The target was a bacterial SprT-like domain-containing protein.

Target sequence: MRDNKWLENLFDEMWEKYFFDVRRANQIEVKFSRKARTRLGSIRMTRDKKKSIILLNGLFRDSLIPTQVVEGVLAHEIVHYAHGFCSPLKRQHRHPHKGGVVKNEMVSRGLEHQYRIEKAWTKDNFVKEVSL

Starting minibinder sequence: SEEEEEELFDRIFEELDDLKKKTLTANPEELRAIMKRMKEIKKFIEENGLAEALGSNVEVAEEVYELAKKRLAEQ

Co-folded model of the target and the binder:
Amino acid sequence: MRDNKWLENLFDEMWEKYFFDVRRANQIEVKFSRKARTRLGSIRMTRDKKKSIILLNGLFRDSLIPTQVVEGVLAHEIVHYAHGFCSPLKRQHRHPHKGGVVKNEMVSRGLEHQYRIEKAWTKDNFVKEVSL
Amino acid sequence: SEEEEEELFDRIFEELDDLKKKTLTANPEELRAIMKRMKEIKKFIEENGLAEALGSNVEVAEEVYELAKKRLAEQ
Repeated sequence: MRDNKWLENLFDEMWEKYFFDVRRANQIEVKFSRKARTRLGSIRMTRDKKKSIILLNGLFRDSLIPTQVVEGVLAHEIVHYAHGFCSPLKRQHRHPHKGGVVKNEMVSRGLEHQYRIEKAWTKDNFVKEVSL
Repeated sequence: SEEEEEELFDRIFEELDDLKKKTLTANPEELRAIMKRMKEIKKFIEENGLAEALGSNVEVAEEVYELAKKRLAEQ
């Protein structure tokens, strides 16, 4: 079983490798959530903006799920942070998902493989009840 | 507490996600109810200063509202 320390290490490695140009403008906490029914990952920010919180669905504690799937979900949330959603950084887009902005950002940063693996895994293994 | 806030946000996210799915198949009366509920959720988020904390979810509520309105007009 993966724990929060494993996730924190992965997050730091991904930030250093793929998001090194993105300023960490506040504290960023990353942790597993409970097994949410409708979302694989999410990002939130405290009202005082001093901390952003990235949650990954607790199902990803299962180490049989490929690490690259987890990387894809994490990268998605880091892209939201970089685009100024739930972060103190300047907002770059009106809508967080329209126009393929997340996909384009991940591809431009060298994360196309993780994007594709996460999408394929999600289609086969997670019943999406809502398109986000 | 932090746990209470997480539970509140999870409930908001689940409701938004559920109503977005329901909007795809809802009948006219349900569409009107969804539109009303999306306005209530957006108002709650804005009045409690949560727009930046929940950033993308205000936009989700707006999208669901507009989708429901469009579908209602097509009925």

All structures and binding effects described here were predicted by computation, not measured.

The first candidate, L50Y, left predicted affinity essentially unchanged. Leu50, in a binder loop, lay against target Arg47, and tyrosine did the same. The larger ring apparently offered nothing beyond the aliphatic contact, and the starting design remained the parent.

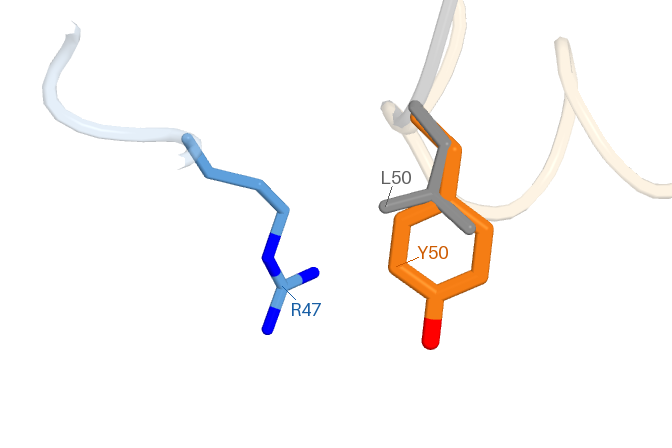
L50Y beside target Arg47, with the old side chain in gray, the new one in orange and the target in blue. Each close-up shows one of several predicted models, with close polar atoms joined by dashes; some don't hold up in repeat predictions, and the text doesn't count them.

E6Y, in binder helix 1, also had no clear effect on predicted binding. Glu6 had formed a salt bridge with target Lys31, whereas tyrosine rested on target Arg44 and Ile53, and binder Asp10 lost its bridge to target Arg34. The new packing may have roughly offset the lost charge pairs. The change was not kept.

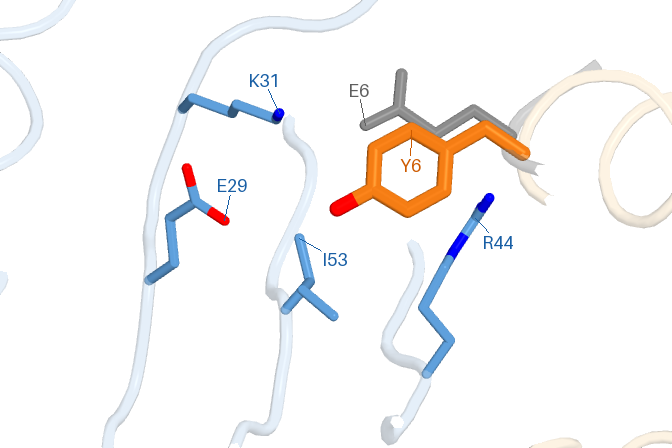
E6Y with target Glu29, Lys31, Arg44 and Ile53.

With A53S+E63D, both in helix 3, predicted affinity stayed level and the parent was retained. Ser53 preserved the main-chain hydrogen bond to target Met45 and added another from its hydroxyl to that residue's backbone. Asp63 exchanged hydrogen bonding and packing with target His95 for a salt bridge to target Lys98, while binder Glu5 came against target Arg47.

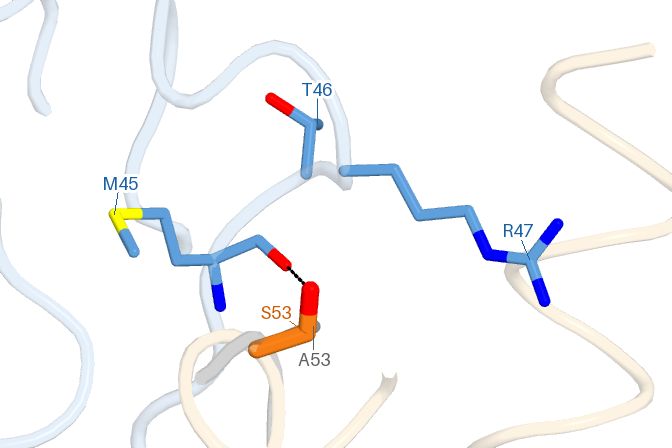
A53S with target Met45, Thr46 and Arg47.

E7P+N57S was predicted to impair binding severely and was discarded. Binder Glu7 had made no consistent target contact, while Asn57, in helix 3, had hydrogen-bonded to target Arg39. The candidate could not be placed reliably on the target. Proline may have disrupted helix 1, and serine may have been too short to reach the arginine, but the two effects could not be separated.

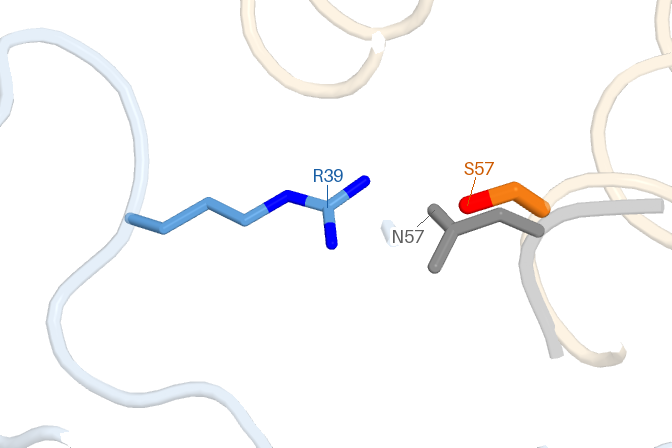
N57S near target Arg39, with the candidate superimposed on the parent's pose.

D17E lowered predicted affinity and was not adopted. In helix 1, Asp17 had nestled against target Thr38 and Arg39, hydrogen-bonding to the former and pairing its charge with the latter. With glutamate, the binding mode was uncertain. Because the charge was conserved, the result suggested that this target loop favored the shorter reach of aspartate.

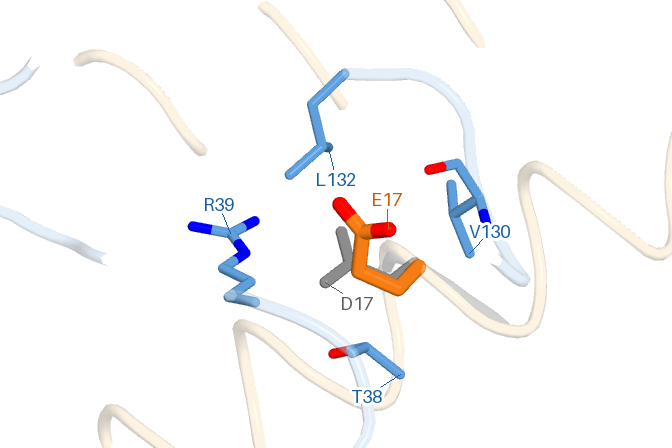
D17E overlaid on the parent's pose, with target Thr38, Arg39, Val130 and Leu132.

For E14M+E59F, predicted affinity was about that of the parent, which stayed in place. The changes removed salt bridges from binder Glu14 to target Arg37 and from binder Glu59 to target Arg91. Met14 found no regular partner, while Phe59 lay against target His95 and Pro96. The binder repositioned, its Asp10 switching from target Arg34 to Arg37, its Asp18 releasing Arg37, and its Ser56 and Asn57 reaching target Phe85 and Ile43, respectively. Gains and losses appeared to balance.

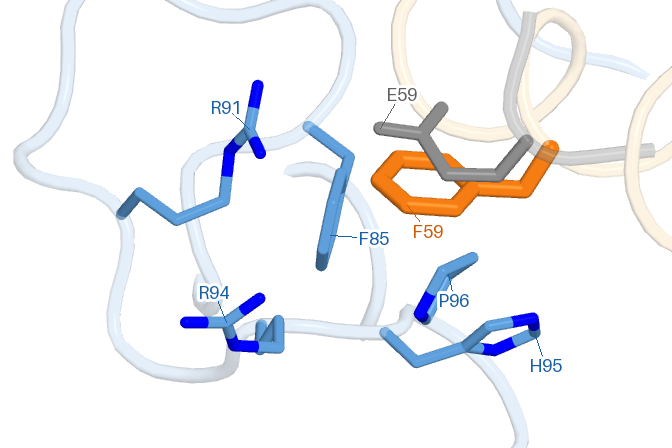
E59F with target Phe85, Arg91, Arg94, His95 and Pro96.

E63L was predicted to impair binding and was set aside. Binder Glu63 had hydrogen-bonded to target His95, and no dependable arrangement emerged with leucine. Since aspartate had been tolerated here alongside A53S, a polar or acidic group probably suited the neighborhood of target His95 and Lys98 better than a hydrocarbon.

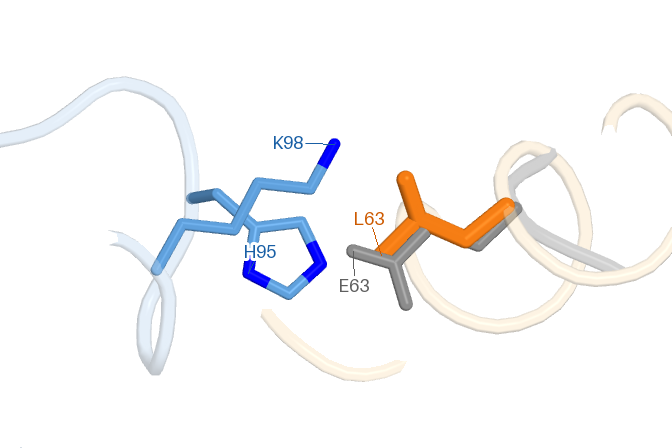
E63L superimposed on the parent's pose, near target His95 and Lys98.

With K21V, in helix 1, predicted affinity rose sharply. Lys21 had only grazed target Glu129 and Val130, whereas valine sat against target Arg37 as the binder settled into a different position. Binder Glu5, Glu14 and Asp17 gained packing with target Arg47, Arg34 and Ala36, respectively, although the binder's Asp10 and Glu14 lost their bridges to target Arg34 and Arg37. A compact nonpolar group plausibly fitted the aliphatic stem of Arg37, and removing a positive charge near this arginine-rich loop may also have helped. This candidate became the parent.

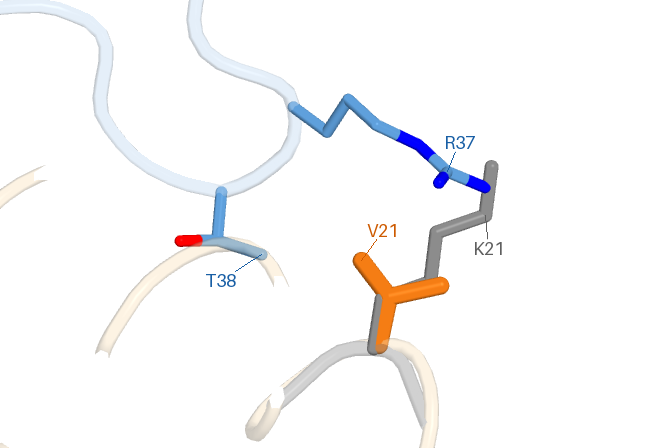
K21V with target Arg37 and Thr38, the previous binder overlaid on the new pose.

On this background, E59Y gave lower predicted affinity and was dropped. Binder Glu59 had rested on target Pro96, and tyrosine extended the contact to His95. Meanwhile, binder Asn57 gave up its hydrogen bond to target Arg39 for one to the backbone of target Ile43, a possibly unfavorable exchange. As with phenylalanine in the earlier pair, an aromatic ring here brought no evident benefit.

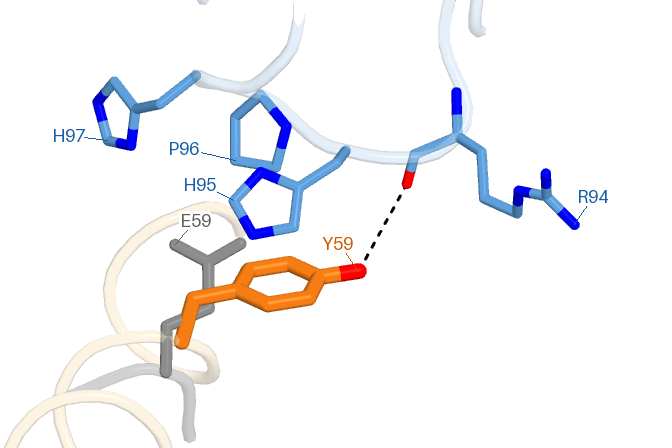
E59Y with target Arg94, His95, Pro96 and His97.

V60Q, in helix 3, caused predicted affinity to fall, so the parent stood. Val60 had been at the edge of contact with target Arg39, and glutamine merely brushed that residue and Thr38. Binder Asn57 again moved from target Arg39 to the Ile43 backbone. The longer polar side chain may have unsettled the area around the arginine, despite new helix 3 contacts with target Pro96 and His97.

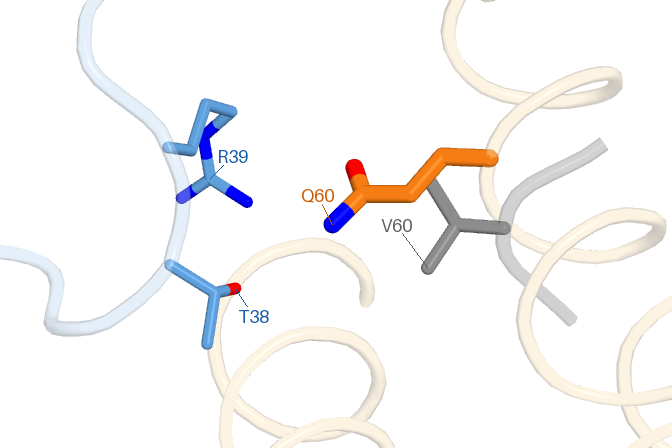
V60Q with target Thr38 and Arg39.

Predicted affinity was much lower for V21L, and valine was retained. Leucine kept the contact with target Arg37 and also reached Thr38 and Val127, but binder Asn57 lost its hydrogen bond to target Arg39. The extra bulk may have altered how the binder sat against this loop. Touching more target residues did not amount to a better modelled fit.

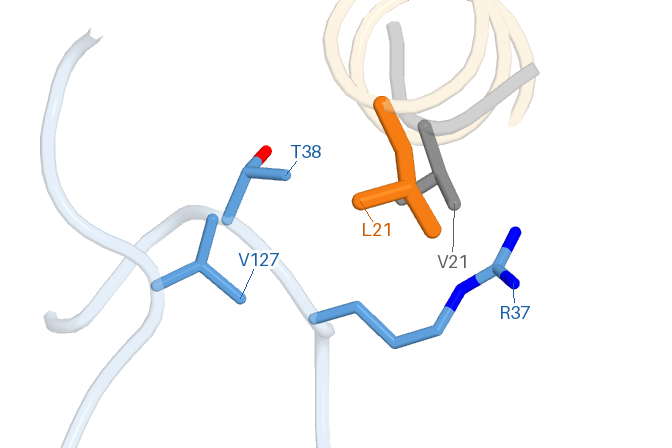
V21L with target Arg37, Thr38 and Val127.

N48Q, in helix 2, was predicted to improve binding. Asn48 had hydrogen-bonded through its backbone to target Arg47, which Gln48 touched only lightly. The gains appeared in helix 3, where binder Ser56 bonded to the backbone of target Ile43 and, with binder Glu59, came against target Phe85. Binder Glu5 and Glu14 lost some packing. The benefit was therefore probably indirect, and N48Q joined K21V in the parent.

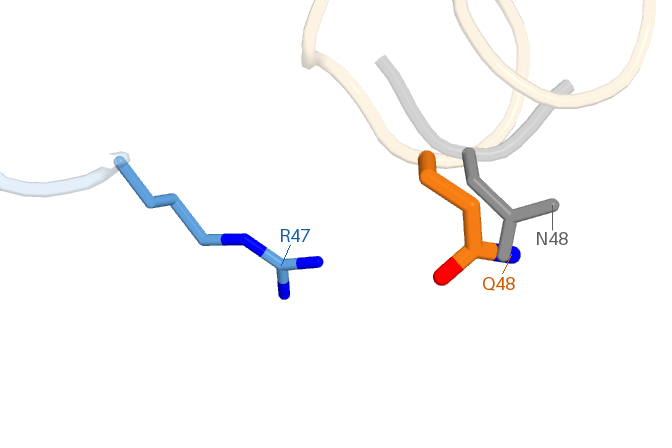
N48Q beside target Arg47.

L50D reduced predicted affinity and was rejected. Aspartate largely lost the contact that leucine had made with target Arg47. Salt bridges from binder Glu6 and Asp10 to target Arg44, and from binder Glu52 to target Lys49, also disappeared. Given that tyrosine had been tolerated, this loop position seemed to need a broad nonpolar surface more than a charge complementary to arginine.

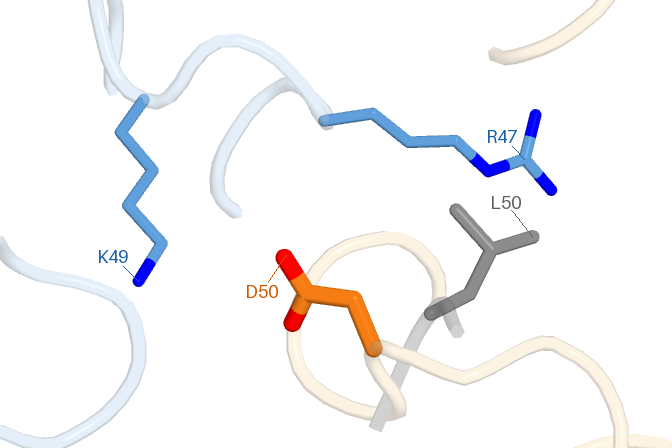
L50D with target Arg47 and Lys49.

D10E made little difference to predicted affinity and was not carried forward. Either acid at this helix 1 position paired with target Arg44, and new bridges from binder Asp17 and Asp18 to target Arg37 brought no net advantage. Unlike position 17, this site accommodated an extra methylene, perhaps because its partner was flexible.

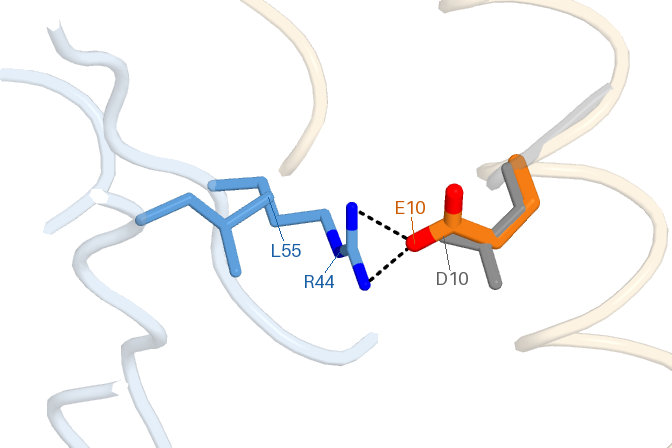
D10E with target Arg44 and Leu55.

With E14D, predicted affinity fell, and glutamate was kept. The salt bridge to target Arg34 survived, so the local contacts did not explain the result. Farther away, binder Ser56 lost its bond to target Ile43, and both it and binder Glu59 parted from target Phe85. Losing these contacts, which had arrived with N48Q, may have outweighed gains at target Arg37, Met45 and Arg47.

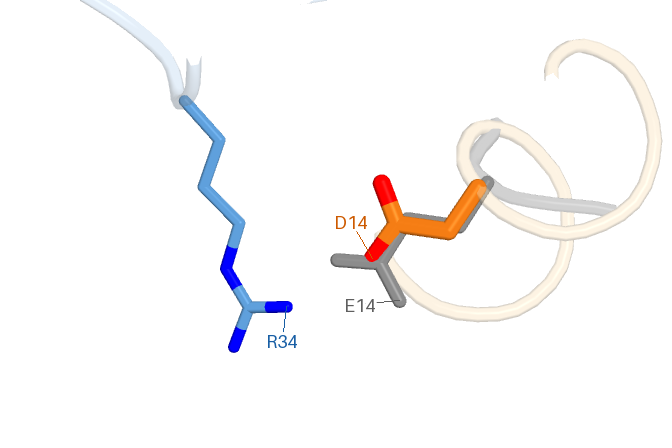
E14D beside target Arg34.

L24M+M38A gave higher predicted affinity, and both changes were kept. In helix 1, Leu24 had touched target Val130, whereas Met24 had no persistent partner. Position 38, in helix 2, made no lasting target contact as either residue. Elsewhere, binder Asp17 and Asp18 gained salt bridges to target Arg37, and binder Ala53 closed against target Met45. An adjustment of the helices was one possible cause, but the same bridges had appeared with D10E without benefit, and neither change was tested alone.

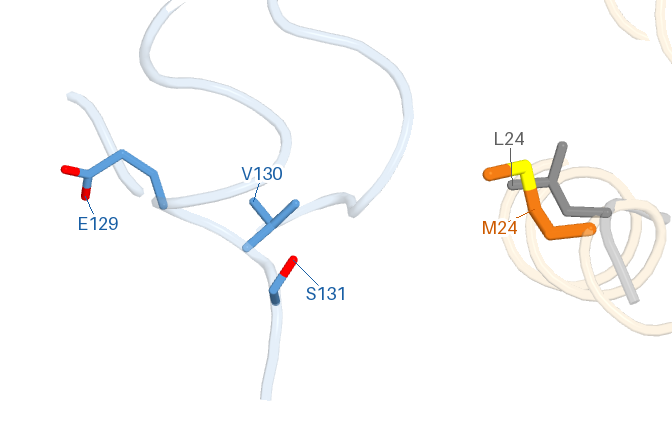
L24M with target Glu129, Val130 and Ser131.

The best design overall carried K21V+L24M+M38A+N48Q. Its predicted affinity was far higher than that of the starting design, and its interface was modelled with confidence.

Final sequence: SEEEEEELFDRIFEELDDLKVKTMTANPEELRAIMKRAKEIKKFIEEQGLAEALGSNVEVAEEVYELAKKRLAEQ

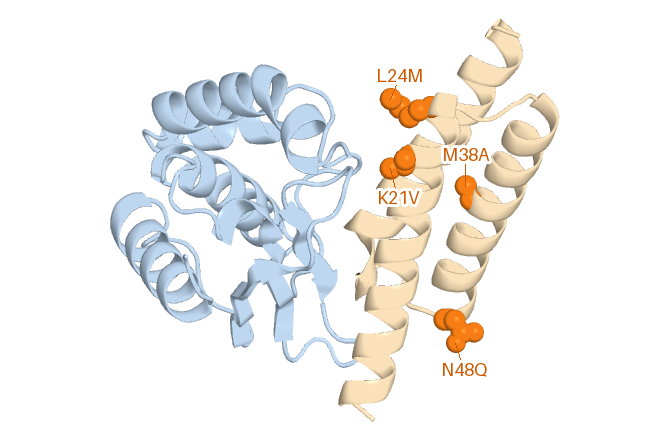
The final complex, with the target in pale blue, the binder in pale orange and side chains that differ from the start as orange spheres.

Taken together, the predictions favored a binder that met this basic target surface with well-placed acids and closely fitting nonpolar groups. On helix 1, Glu2, Glu5, Glu6, Asp10 and Asp18 paired with target lysines and arginines, while Phe9 and Phe13 lay against target Arg44 and Arg39. The target loop from Ala36 to Arg39 appeared especially selective, preferring a short aspartate at binder position 17 and a compact valine at 21. Binder position 10 accepted either acid, whereas 14 did better with glutamate than aspartate.

Beyond helix 1, the predictions favored glutamine at binder position 48, leucine or tyrosine at 50 against target Arg47, valine at 60 and an acid at 63, with Met24 and Ala38 supported only as a pair. In the final model, binder Ala53 and Ser56 hydrogen-bonded to the backbone of the target strand at Met45 and Ile43, and binder Asn57 bonded to target Arg39. The binder choices to avoid were lysine or leucine at 21, glutamate at 17, aspartate at 50, tyrosine at 59, glutamine at 60, leucine at 63, and proline at 7 combined with serine at 57. Added contacts did not raise predicted affinity in any candidate that lost the bond between binder Asn57 and target Arg39.